# A minibinder against a YrhB domain-containing protein

The binder covered a surface made largely of loops, with neighbouring helix and strand residues, on a YrhB domain-containing protein from Alphaproteobacteria. Every structure and binding outcome here was predicted, and none was measured.

Target sequence: MLTQDDAVALAKQHVFRLDPDFVVYAEPIVSGDFGWVFGYESNEFLRTENSGDMLAGNAPLLVERQTGAIHTLGTASPVEFYVENYLRTGDPHSSDCD

Starting binder, 91 residues: MLSKKQEEFVEFLTDKIFMAFKIHGVSVSKEDVRDVVYEVVYNFKLTGDKEAFLKLAKQLFGDEFREYPEHIQKDVISVFKLFLDLLEKLQ

Binder helix 1 met target L18, F22 and the loop from G52 to N58. Helix 4 met target A56, G74 to A76, and H93. Each round made substitutions in the reference, the best design so far. Residues belong to the binder unless assigned to the target.

## The end of helix 1 and its neighbours

Round 1. With H24→F + K74→I, the complex was predicted to form far less readily. H24 had grazed target A59, T72 and L73, and K74 had grazed target A76. Both became hydrophobic, but the variant could not be placed reliably, leaving the cause unclear.

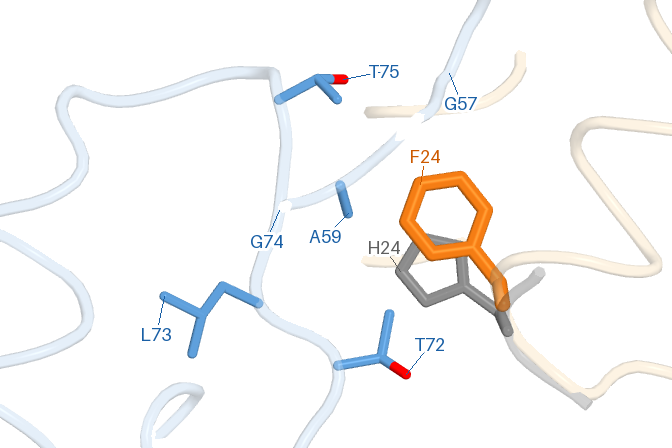
H24→F near target A59, T72 and L73, with the old side chain gray, the new one orange and the target blue. In every panel, a dashed line is a polar contact in that particular model; the discussion ignores those that don't recur across predictions.

Round 2. I23→Q + K74→Y on the target: a probable large impairment. Q23 kept the isoleucine's contact with target N58, hydrogen-bonded to its backbone and reached target Y40. Y74 still only brushed target A76, while K22 stopped resting against target L18. That loss may have mattered, as may replacing K74, which both rounds did.

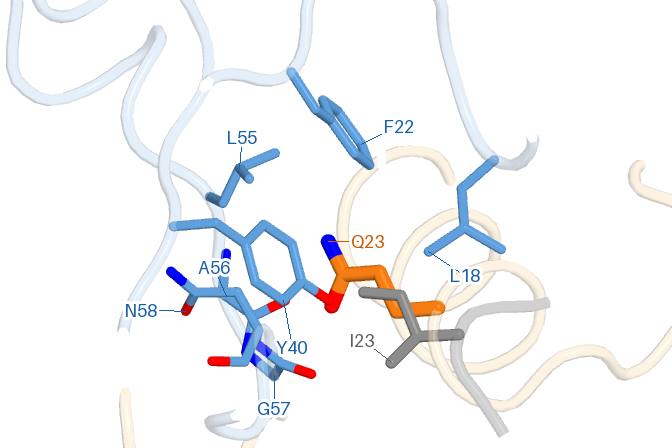
I23→Q beside target L18, Y40 and N58.

Round 3. The F12→N + I23→Y variant was predicted to bind about as favorably as the reference. The large Y23 ring spread beyond target N58 to L18, F22, Y40 and G57. However, N12 gave up the phenylalanine's contact with target G52, and F83 left target A56. Gains and losses may have cancelled, and the reference stayed.

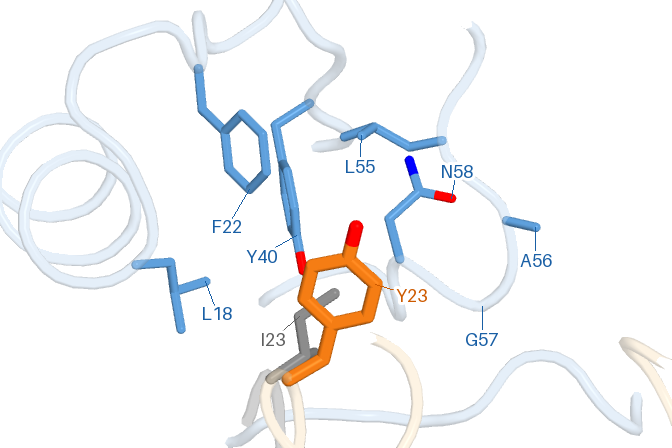
I23→Y among target L18, F22, Y40, G57 and N58.

## Helix 4 and the central target loop

Round 4. With F83→Y, the complex was predicted to form more readily, and this became the reference. Both rings lay against target A56. The added hydroxyl might suit a partly exposed edge, but no new contact explained the gain.

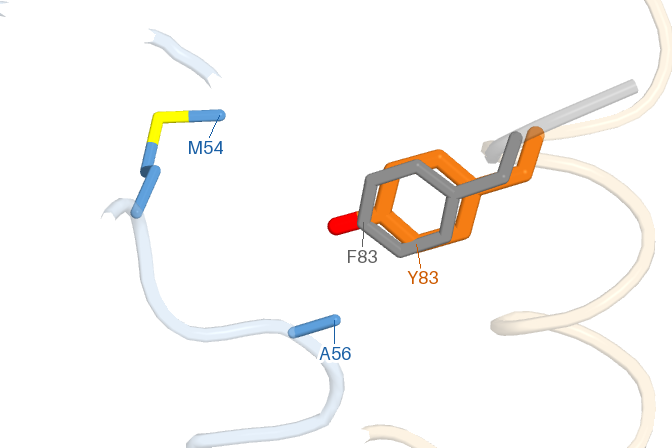
F83→Y beside target M54 and A56.

Round 5. H71→E + V79→T + Y83→M on the target: probably a severe impairment. H71 had hydrogen-bonded to and rested against target H93, while V79 and Y83 covered target A56. No dependable complex emerged. Losing two rings and making the valine polar could each have contributed.

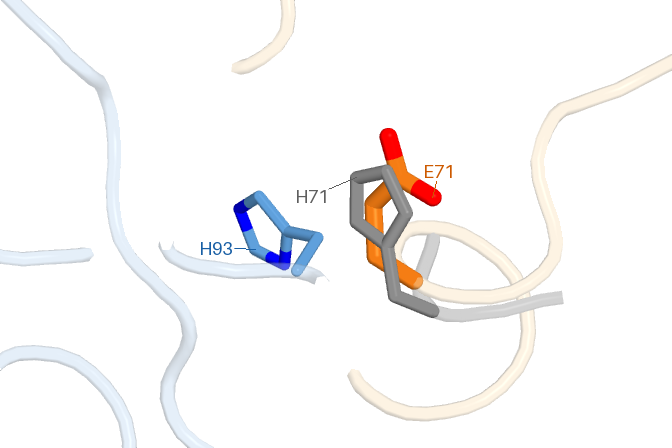
H71→E near target H93.

Round 6. The M19→F + I23→L + H71→Q variant was predicted to bind far less favorably than the reference. The original residues had touched target F22, N58 and H93, respectively. The variant's placement was uncertain, so altered hydrophobic shapes on helix 1 could not be separated from loss of the histidine.

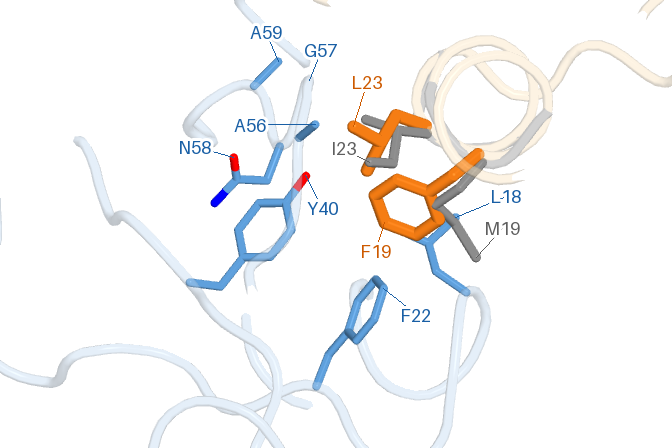
I23→L + M19→F near target L18, F22 and N58, overlaid on the earlier design's pose.

## Behind the contact face

Round 7. With E64→K + F80→A + L86→V, the complex was predicted to form more readily, and all three were carried forward. None of these positions, on helices 3 and 4, touched the target steadily before or after. Reversing a charge and shrinking two hydrophobic side chains may have adjusted the binder itself, but the contacts offered no explanation.

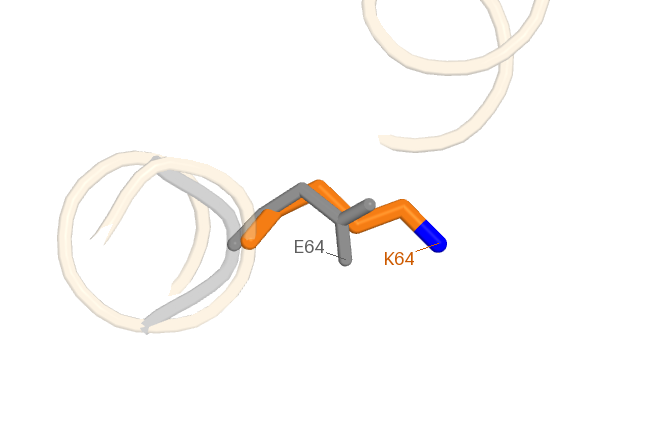
E64→K, with no target residue near enough to draw.

## Along the target's exposed backbone

Round 8. K16→E + D75→V on the target: a probable large impairment. K16 had hydrogen-bonded to the backbone of target G52 and M54. D75 had lain against target G74 and T75, bonding to the backbone of T75 and A76. The variant found no trustworthy position. Glutamate cannot donate to carbonyls as lysine does, and valine's side chain cannot hydrogen-bond, so both sites plausibly suffered.

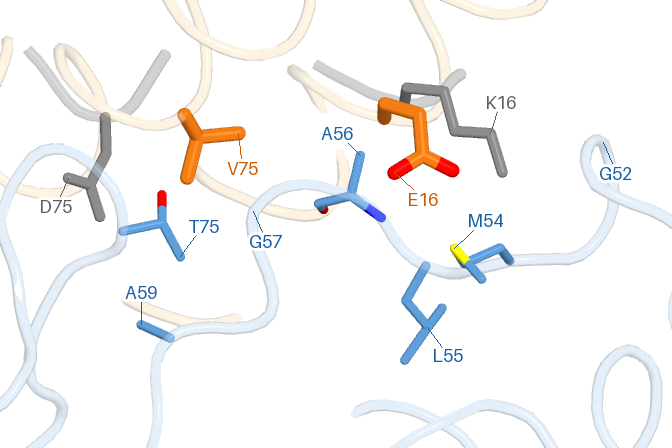
D75→V + K16→E near target G52, M54 and T75, overlaid on the earlier design's pose.

Round 9. The I23→T + H71→P + D75→A variant was computed to bind much less favorably than the reference. These substitutions changed the partners of target N58, H93 and the G74 to A76 loop, and the complex was unresolved. Alanine lacks the carboxylate and proline can disturb a helix, but neither was tested alone.

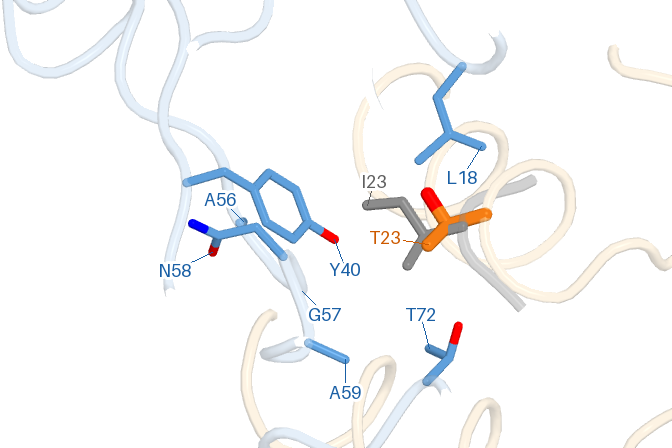
I23→T near target Y40 and N58, overlaid on the earlier design's pose.

Round 10. With D75→F + L82→V, the complex was predicted to form far less readily, and its arrangement was uncertain. L82 had only skimmed target A56. The likelier cause was D75→F, since a bulky ring cannot replace hydrogen bonds to the backbone of target T75 and A76.

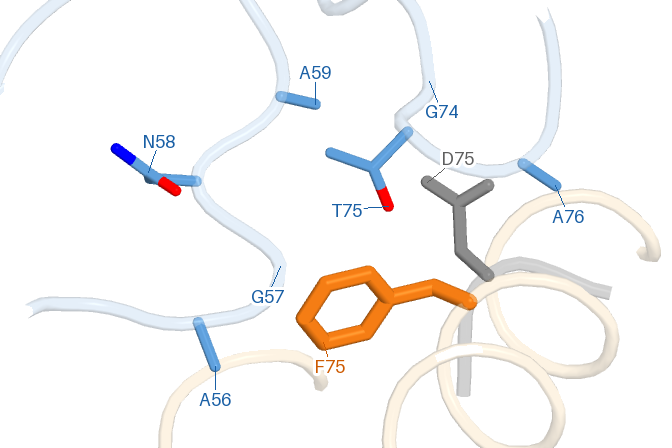
D75→F near target G74, T75 and A76, overlaid on the earlier design's pose.

## The outer contacts and adjoining loops

Round 11. K22→R on the target: a probable wash, so lysine stayed. K22 had leaned on target L18 and hydrogen-bonded to its backbone. Arginine bonded to the backbone of both target R17 and L18 but lost the packing. Either long, positive donor seemed to suit this helix.

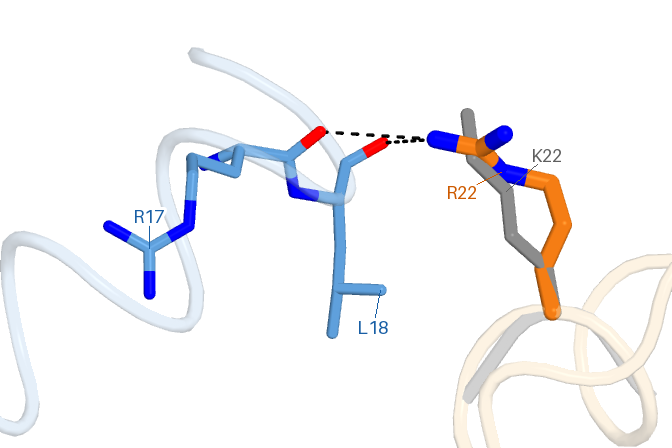
K22→R beside target R17 and L18.

Round 12. The H71→R variant was predicted to bind far less favorably than the reference. Arginine still touched target H93, but the hydrogen bond disappeared. This lone substitution suggested that histidine's compact ring and bonding geometry mattered, and that its loss could have contributed in rounds 5, 6 and 9.

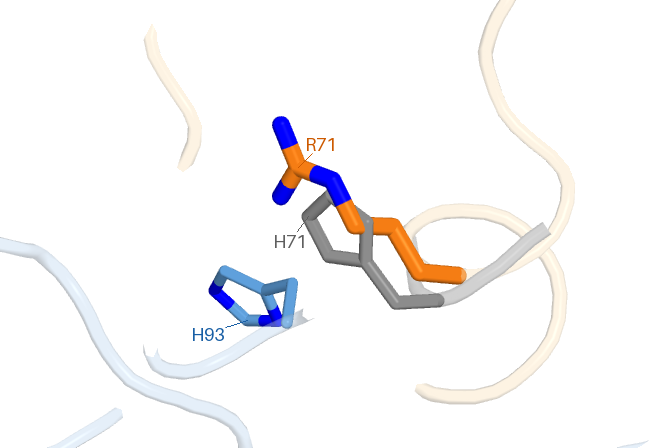
H71→R beside target H93.

Round 13. With F12→H + D75→A, the complex was predicted to form much less readily. F12 had covered target G52, and D75 had held the target loop at T75; the variant had no reliable placement. Replacing F12 had been tolerated in round 3, albeit alongside Y23, so suspicion fell more on the missing aspartate.

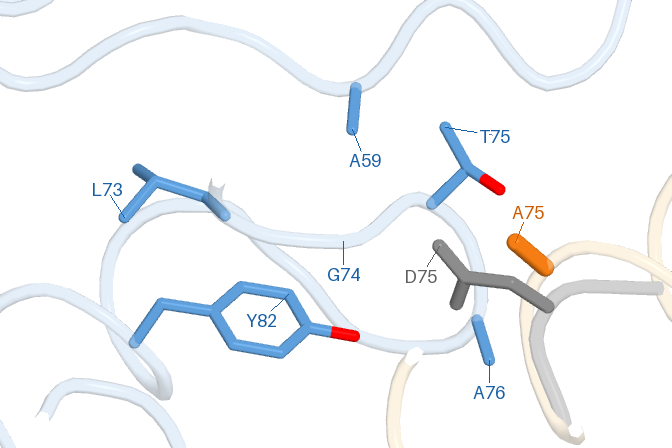
D75→A near target G74, T75 and A76, overlaid on the earlier design's pose.

Round 14. I23→S + H24→W on the target: a probable impairment. Both new residues hydrogen-bonded to the backbone of target G57, and W24 also lay against it. Those bonds apparently did not repay the loss of I23's packing against target N58 or the cost of fitting tryptophan where histidine had made only light contact.

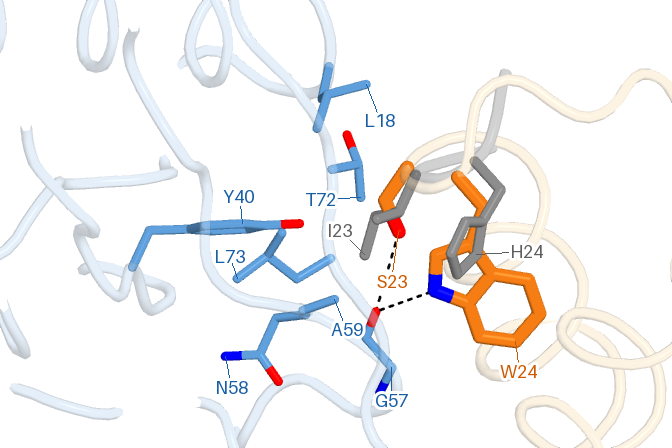
I23→S + H24→W near target G57, N58 and T72.

Round 15. The A20→V + S78→T variant was predicted to bind more favorably than the reference and replaced it. Unlike alanine, V20 lightly reached target A56 and G57. T78 kept the serine's contact with target A76 but lost its hydrogen bond to target T75, while H24 settled against target T72. Slightly larger side chains may have improved the fit, though neither could be credited alone.

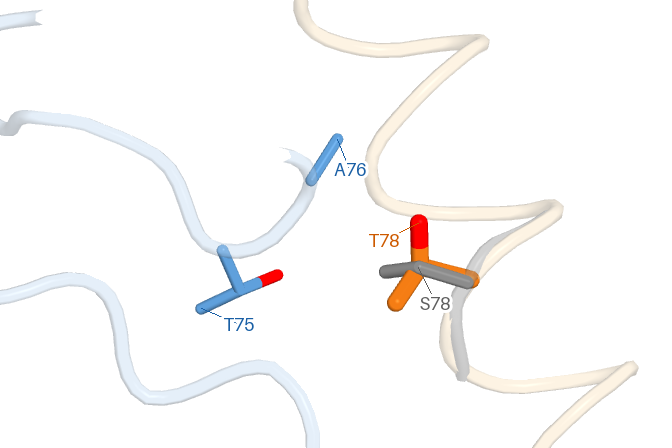
S78→T beside target T75 and A76.

Round 16. With K16→S + K22→S + T78→I, the complex was predicted to form far less readily. The lysines had reached the backbone of target G52, M54 and L18, and T78 had touched target A76. No credible arrangement emerged. Serine was probably too short to stand in for lysine, although isoleucine might also have crowded the loop.

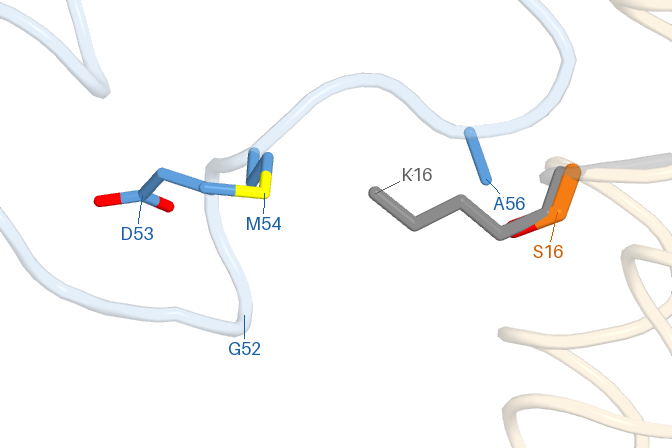
K16→S near target G52 and M54, overlaid on the earlier design's pose.

## The whole interface

The best design came from round 15 and carried A20→V + E64→K + S78→T + F80→A + F83→Y + L86→V. It was predicted to bind far more favorably than the start, with a confidently modelled interface.

Final binder: MLSKKQEEFVEFLTDKIFMVFKIHGVSVSKEDVRDVVYEVVYNFKLTGDKEAFLKLAKQLFGDKFREYPEHIQKDVITVAKLYLDVLEKLQ

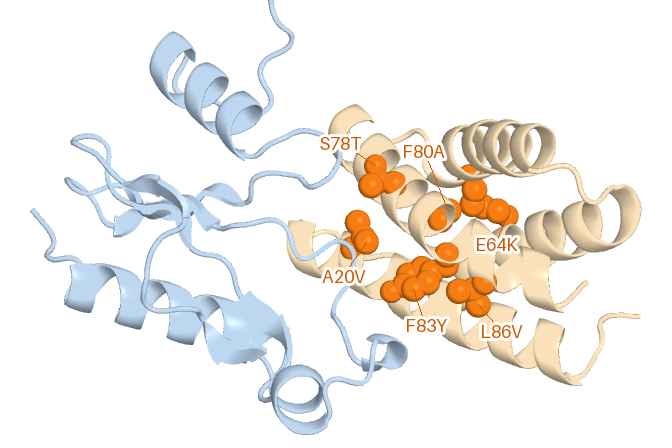
The final complex, with the target pale blue, the binder pale orange and side chains changed from the start as orange spheres.

The predictions favored histidine at 71 against target H93, aspartate at 75 against the backbone of target T75 and A76, and long positive donors reaching target backbone: lysine at 16, and lysine or arginine at 22. The evidence for D75 and K16 came only from combined substitutions.

Around these, the favored design placed F12, M19 and I23 against target G52, F22 and N58, and H24 against target T72. V79 and Y83 covered target A56, with tyrosine preferred to phenylalanine, and modestly sized V20 and T78 bordered the loops.

The predictions argued against replacing H71 or D75, shortening or reversing the interface lysines, making K74 hydrophobic, and adding hydrogen bonds near position 23 at the expense of existing packing.